Engineer: The site on this DUF1905 domain-containing protein mixes aromatic and aliphatic side chains with arginines and lysines, across strands, loops and a helix. How does a helical minibinder of 94 residues cover the greasy parts while accommodating the charges?

Target sequence: MRIRAELQATGGTTTGFPIGDDAVAGLGGGGRPKVVVTVNGHSWRSSIAKMRGSYWLGVSAEHRAGAGIAAGDAVDLDVVLDDAPREVEVPADLAEALAATPAAQAFWDTLSYSNKSYHVLQVTGAKTAETRARRIEKSITLLSSGKAR

Starting binder: GDEEQLKRDREEFIRLFKKAQELEEPTEIYDAADRMIKLLRRAKELGQYLVSPEELQFIYERMFFKMMANGVDPDFIAEFVEVVDEAIRLKEEQ

Predicted structure:
């Protein structure tokens, strides 16, 4: 889908494109679509989200530089849905604990990428083996009780 | 008491905001933002503003764009926005 928009400064060092309601509906990915954006031959993975009744596509400094754009520029965007699944790399010890506890594994399989990432970060961030084991047990307990985090 | 806890929570909220603005890893930004909304929920339970609605508006816009630009999961971004909107409108519900 081709969209023409002005890149706007959004405060601090951040920028974004305002995206019309009809364009978001036309993408067909729901109200928070994950997308691949192409500007001036530079492509990156992003998302569109609503703030104060308007949809926005945020653009990092890296991607502004790669696309050769700045705030105030009127730009043609090529936007398509990003169907690629995002997978969390699960440490072997956490994976074994999940596999040993069917209720926790079943609930884990329903979790969002963000909630899976939370648990992995807690485990991998532990500085001692004792703390790591305790955090794995905590994750299993939460997941077994149906709590995402 | 509650006033001392609120002051500590306000200081932590501002620290997390400033930290998040310097981060680039989506999981680290998510962790900071998740801790920020937990503090907002705690203040809301006490019927109190953690920071002024005007400060929240500023922080909200900055966090929204920071999270989007760095690839934070859009489902979490939506949750963050809803929690902040509720916090800004706290007095309208009372």
């Amino acid at each position: 889908m081709r969209i023409r928009a002005e890149l706007q400064a959004t405060g601090g060092t951040t920028t974004g494109f305002p995206i019309g309601d009809d364009a978001v509906a036309g993408l067909g990915g729901g109200g928070r679509p994950k997308v691949v954006v192409t500007v001036n031959g530079h492509s990156w993975r992003s998302s569109i989200a609503k703030m104060r009744g308007s949809y926005w596509l945020g653009v990092s400094a890296e991607h502004r530089a790669g696309a050769g754009i700045a705030a105030g520029d009127a730009v043609d965007l090529d936007v398509v849905l990003d169907d690629a699944p995002r997978e969390v790399e699960v440490p072997a010890d956490l994976a074994e604990a999940l596999a040993a506890t069917p209720a926790a594994q079943a609930f884990w399989d329903t979790l969002s990428y963000s909630n899976k990432s939370y648990h992995v970060l807690q485990v991998t961030g532990a500085k001692t083996a004792e703390t790591r084991a305790r955090r794995i047990e905590k994750s299993i307990t939460l997941l077994s009780s149906g709590k995402a985090r | 008491g509650d006033e001392e806890q609120l002051k500590r929570d306000r200081e932590e909220f501002i620290r997390l905001f400033k930290k998040a603005q310097e981060l680039e890893e989506p999981t680290e930004i998510y962790d900071a933002a998740d801790r920020m909304i937990k503090l907002l929920r705690r203040a809301k339970e006490l019927g109190q503003y953690l920071v002024s609605p005007e400060e929240l508006q500023f922080i909200y816009e900055r966090m929204f764009f920071k999270m989007m630009a760095n690839g934070v999961d859009p489902d979490f971004i939506a949750e963050f926005v809803e929690v902040v909107d509720e916090a800004i409108r706290l007095k309208e519900e009372q």

Analyst: The interfaces here are computer models, and each effect on binding is predicted from them rather than measured.

Engineer: The first step is D31->I, in the binder's second helix, where the aspartate has no stable contact with the target. What does it do to affinity?

Analyst: Raises it, in the prediction, so this becomes the current lead. I31 rests against Y118, L121 and Q122 on the target's helix, and neighbouring binder residues T27, E28 and Y30 gain contacts too. A branched hydrocarbon probably suits this largely nonpolar patch better than a carboxylate, which is costly to strip of water.

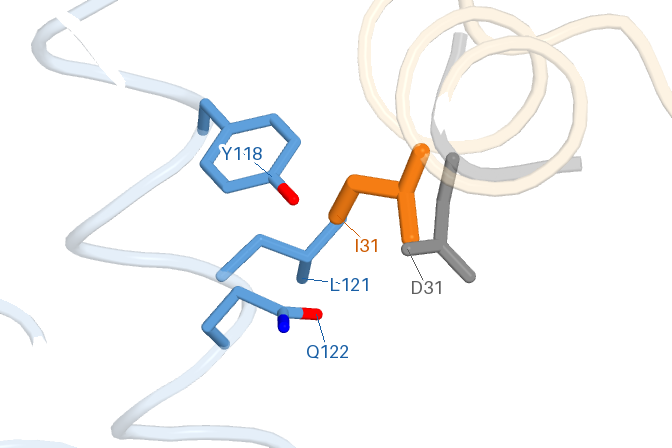
D31->I beside target Y118, L121 and Q122, with the old side chain gray, the new one orange and target residues blue. Throughout, dashed lines are the polar contacts of just the one model drawn; the description keeps to bonds found in a majority of the models.

Engineer: M68, in the binder's third helix, lies against target I48 and A49. Would M68->L disrupt binding?

Analyst: No, it greatly enhances predicted binding, and it joins I31 in the current lead. L68 settles onto target W56, L57 and G58. Leucine is branched and less flexible than methionine, so it may fit this strand surface while giving up less freedom.

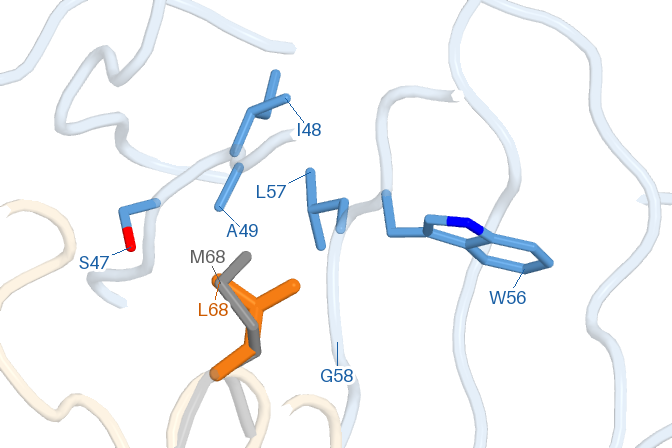
M68->L with target I48, A49, W56, L57 and G58.

Engineer: Q57, in the same helix, hydrogen-bonds to target R52. What's the verdict on Q57->E?

Analyst: Neutral. Computed binding is about unchanged, and Q57 stays. E57 forms a salt bridge with R52, but binder E61 loses its own bridge to that arginine, so the mutation seems merely to exchange partners.

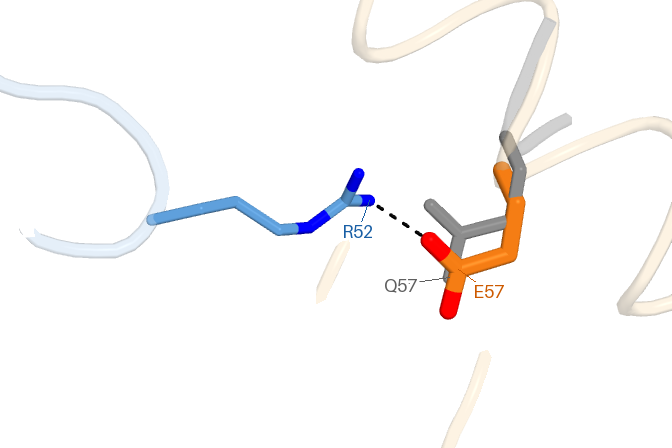
Q57->E next to target R52.

Engineer: Binder Y30, in the second helix, touches target S114, Y118 and R149 and hydrogen-bonds to N115 and R149. Does Y30->N bind less or more avidly than the current lead?

Analyst: About equally avidly, by prediction, so it is not kept. N30 only grazes S114 and R149. The tyrosine's contacts apparently bring little net benefit, perhaps because its hydrogen bonds just replace bonds to water.

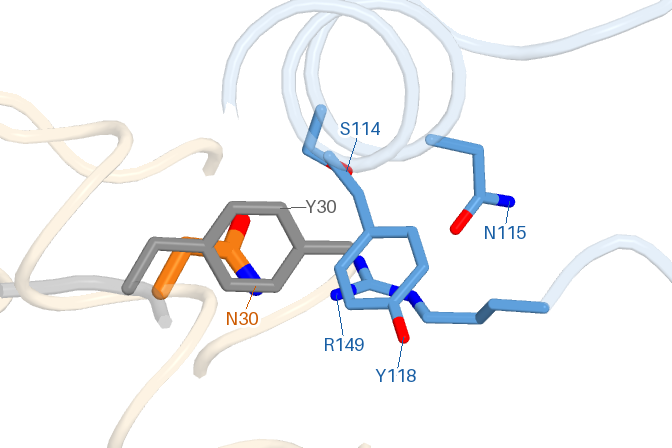
Y30->N among target S114, N115, Y118 and R149.

Engineer: Rate L68->A, at the binder leucine that covers target W56, L57 and G58: helps, hurts, or neutral?

Analyst: Hurts badly in the model, and L68 remains. Alanine makes only glancing contact with target S46 and G58. A methyl group is probably too small to fill the space that leucine occupies.

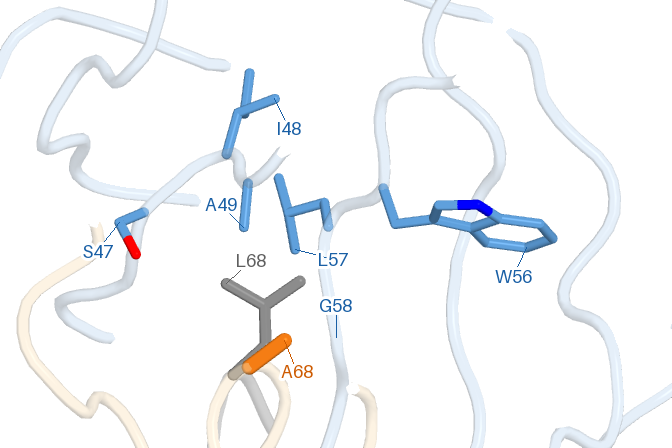
L68->A with target S47 to A49 and W56 to G58.

Engineer: F64, in the binder's third helix, sits against target A49, K50, M51 and W56. What does F64->I do to affinity?

Analyst: Reduces predicted affinity sharply, so F64 stays. I64 reaches only M51. Binder L68 also loses target W56 and L57, and binder Q57 loses its hydrogen bond to R52. The broad ring likely both spans the strands and helps seat its neighbours.

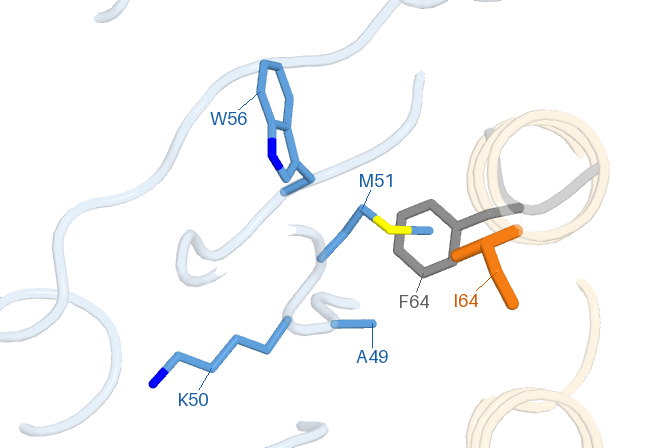
F64->I facing target A49, K50, M51 and W56.

Engineer: Would Y30->M disrupt binding? It replaces the binder tyrosine that contacts target S114, N115, Y118 and R149.

Analyst: No, it enhances modelled binding, and M30 enters the current lead. Methionine lies along S114 and R149 without the tyrosine's hydrogen bonds. Since asparagine only matches tyrosine, a flexible nonpolar chain may offer useful contact without burying a polar group, though the contacts alone don't explain the gain.

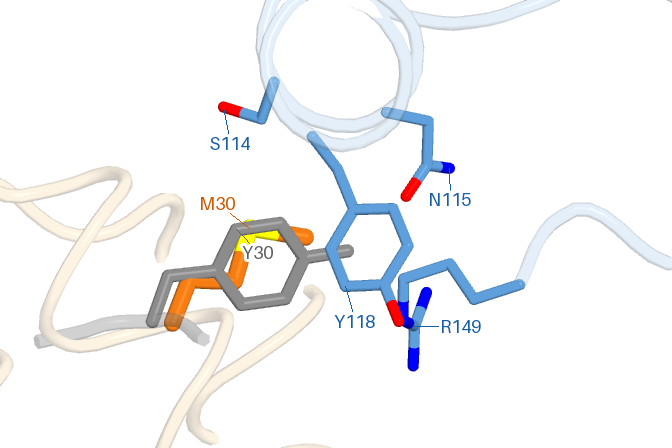
Y30->M among target S114, N115, Y118 and R149.

Engineer: E28, in the binder's second helix, just brushes target L121. What's the verdict on E28->F?

Analyst: Unfavourable, with weaker predicted binding, so E28 is retained. F28 does lean on L121, and binder M30 gains contact with target Y118, which leaves the loss unexplained. Possibly this peripheral position suits a well-hydrated side chain better than a bulky ring.

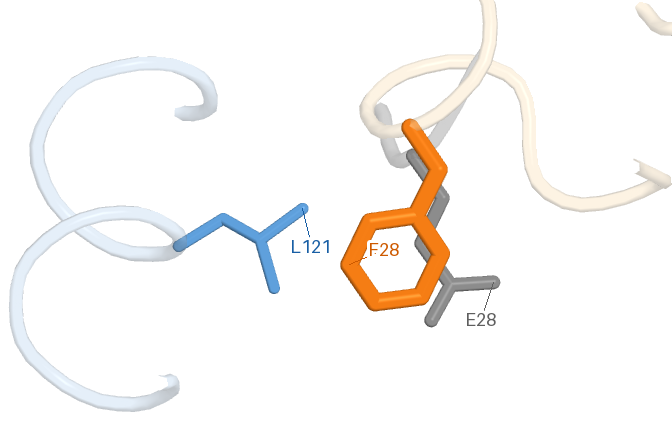
E28->F next to target L121.

Engineer: Y60, in the binder's third helix, rests on target M51 and R52. Does Y60->K bind less or more avidly?

Analyst: About equally, as computed, and the current lead stands. K60 keeps M51 but lets go of R52. That arginine gains contact with binder E61 and loses its hydrogen bond to Q57. Lysine's hydrocarbon stem may substitute adequately for the ring.

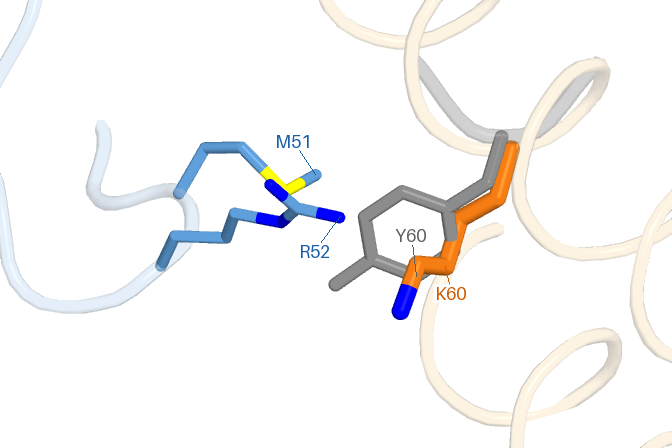
Y60->K beside target M51 and R52.

Engineer: A78, in the binder's fourth helix, touches R32 in a target loop. Rate A78->K: helps, hurts, or neutral?

Analyst: Neutral in the prediction, so A78 stays. K78 still touches R32 while bringing a positive charge close to it. Solvent may screen the repulsion, or contact from the longer chain may offset it.

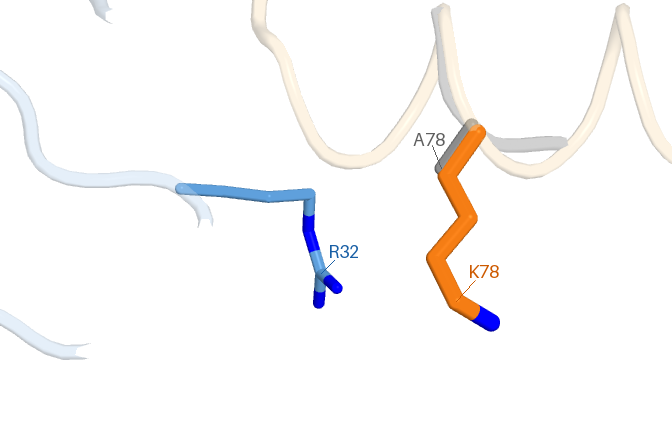
A78->K next to target R32.

Engineer: The next step is Q48->E, in a binder loop where the glutamine makes no lasting target contact. What does that do to affinity?

Analyst: Leaves expected affinity about where it is, and Q48 remains. Glutamate finds no partner either, so its charge is probably too remote to matter.

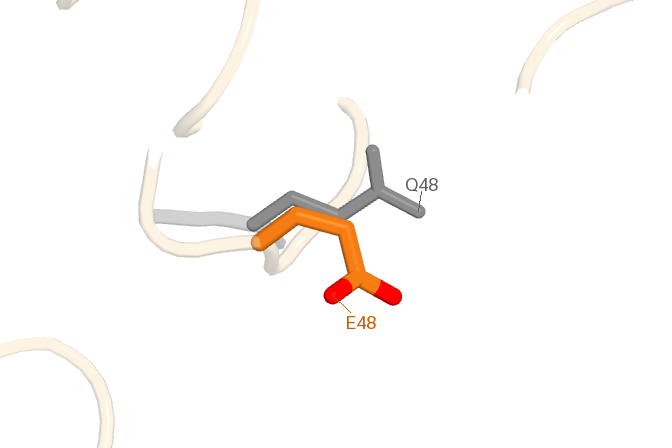
Q48->E, with no target residue near enough to be drawn.

Engineer: Would F64->Y disrupt binding? It adds a hydroxyl to the binder ring that meets target A49, K50, M51 and W56.

Analyst: Yes, predicted binding is severely disrupted, and F64 is kept. Y64 hydrogen-bonds to the backbone of target S47, W56 and G58 and touches A49, M51 and G58. The binder shifts: its third helix gains other contacts, but its T27 leaves target S117, and its M30 leaves S114 and R149. Accommodating the hydroxyl seems to pull the second helix out of place, at a cost the new hydrogen bonds do not repay.

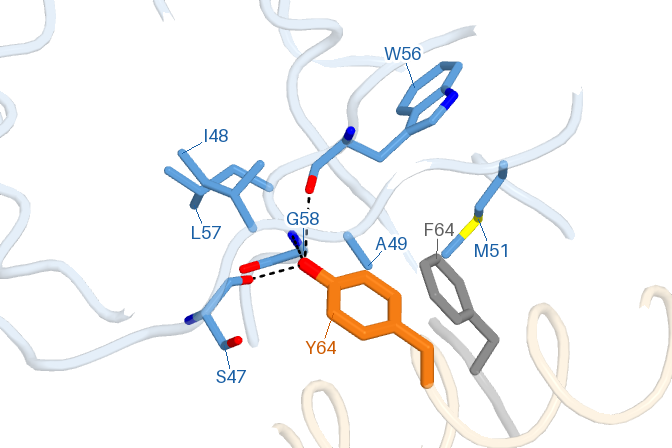
F64->Y with target S47, A49, M51, W56 and G58.

Engineer: What's the verdict on Q57->S, which shortens the binder side chain hydrogen-bonded to target R52?

Analyst: Neutral. Modelled binding is essentially unchanged, so the current lead keeps glutamine. Serine also hydrogen-bonds to R52, although binder D73 loses its bond to target S114. With glutamate tolerated too, this position appears to accept various polar groups.

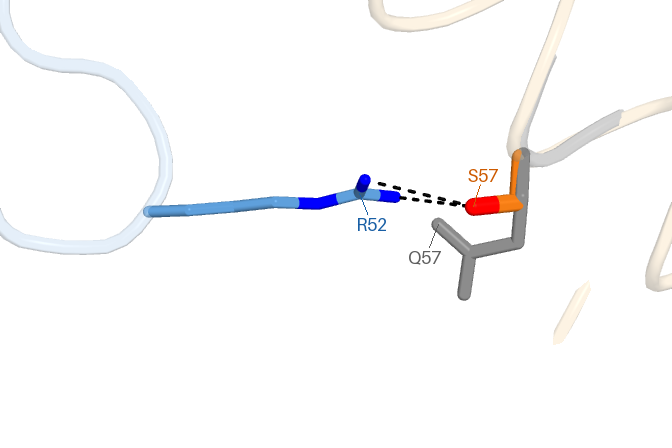
Q57->S next to target R52.

Engineer: F65, in the binder's third helix, contacts target T10, M51 and W56. Does F65->L bind less or more avidly than the current lead?

Analyst: Far less avidly, by prediction, so F65 stays. Leucine retains T10 and M51 but misses W56. The phenyl ring's reach and its aromatic contact with that tryptophan are probably what matter.

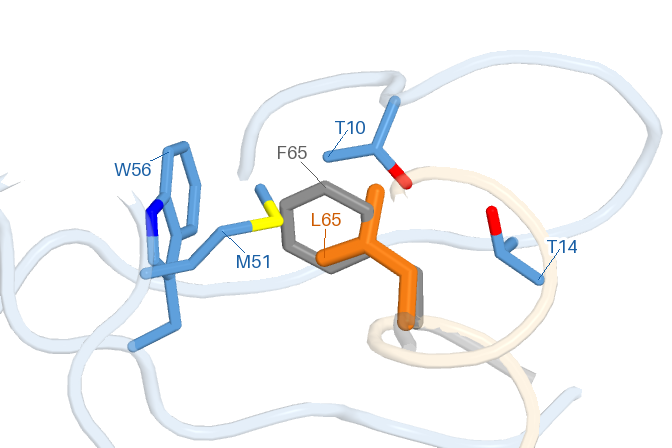
F65->L among target T10, T14, M51 and W56.

Engineer: Rate L68->F, which enlarges the binder residue lying on target W56, L57 and G58: helps, hurts, or neutral?

Analyst: Hurts predicted binding greatly, and L68 stays. F68 lies on target S47, I48 and A49 instead. Despite some gains elsewhere, binder M30 loses target R149, I31 loses Q122, and D34 loses its hydrogen bond to Y118. The ring seems too bulky for leucine's niche. With alanine and methionine also poorer, both size and shape appear to count.

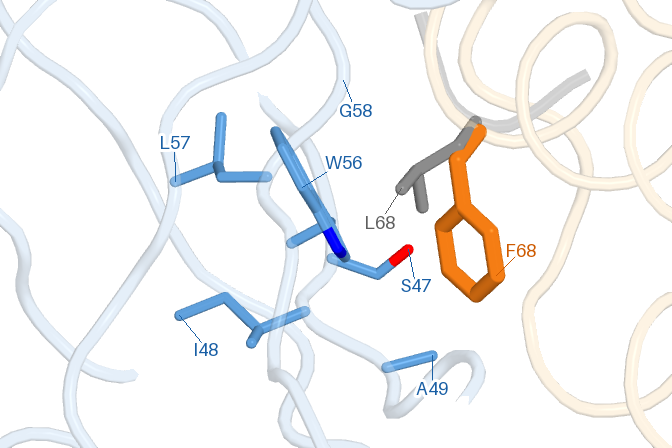
L68->F with target S47 to A49 and W56 to G58.

Engineer: Which design comes out best overall?

Analyst: The one carrying Y30->M/D31->I/M68->L. It is predicted to bind far better than the start, and its interface is modelled with confidence.

Its sequence: GDEEQLKRDREEFIRLFKKAQELEEPTEIMIAADRMIKLLRRAKELGQYLVSPEELQFIYERMFFKMLANGVDPDFIAEFVEVVDEAIRLKEEQ

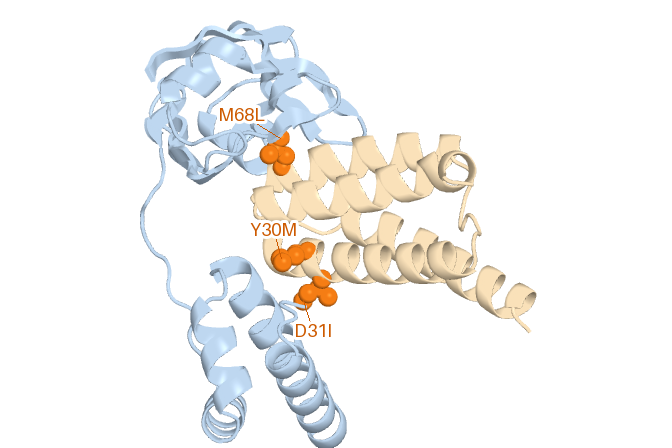
The whole final complex, with the target pale blue, the binder pale orange and the side chains of Y30->M/D31->I/M68->L as orange spheres.

Engineer: So what does this target want from a binder?

Analyst: The predictions favour a closely fitted nonpolar cluster around target W56, with phenylalanine at binder positions 64 and 65 and leucine at 68. They also favour a second nonpolar patch, with isoleucine at 31 against target Y118, L121 and Q122, and methionine at 30 against S114 and R149. Around these, binder D34 and E79 pair with target R149, and binder D75 with R32, though no step tests those salt bridges. Binder positions 48, 57, 60 and 78 tolerate the mutations tried, without gain.

The models argue against aspartate at 31, phenylalanine at 28, an aliphatic replacement for the ring at 64 or 65, a hydroxyl on the ring at 64, and a much smaller, bulkier or more flexible side chain at 68. They favour a good fit at both patches over simply adding contacts or hydrogen bonds.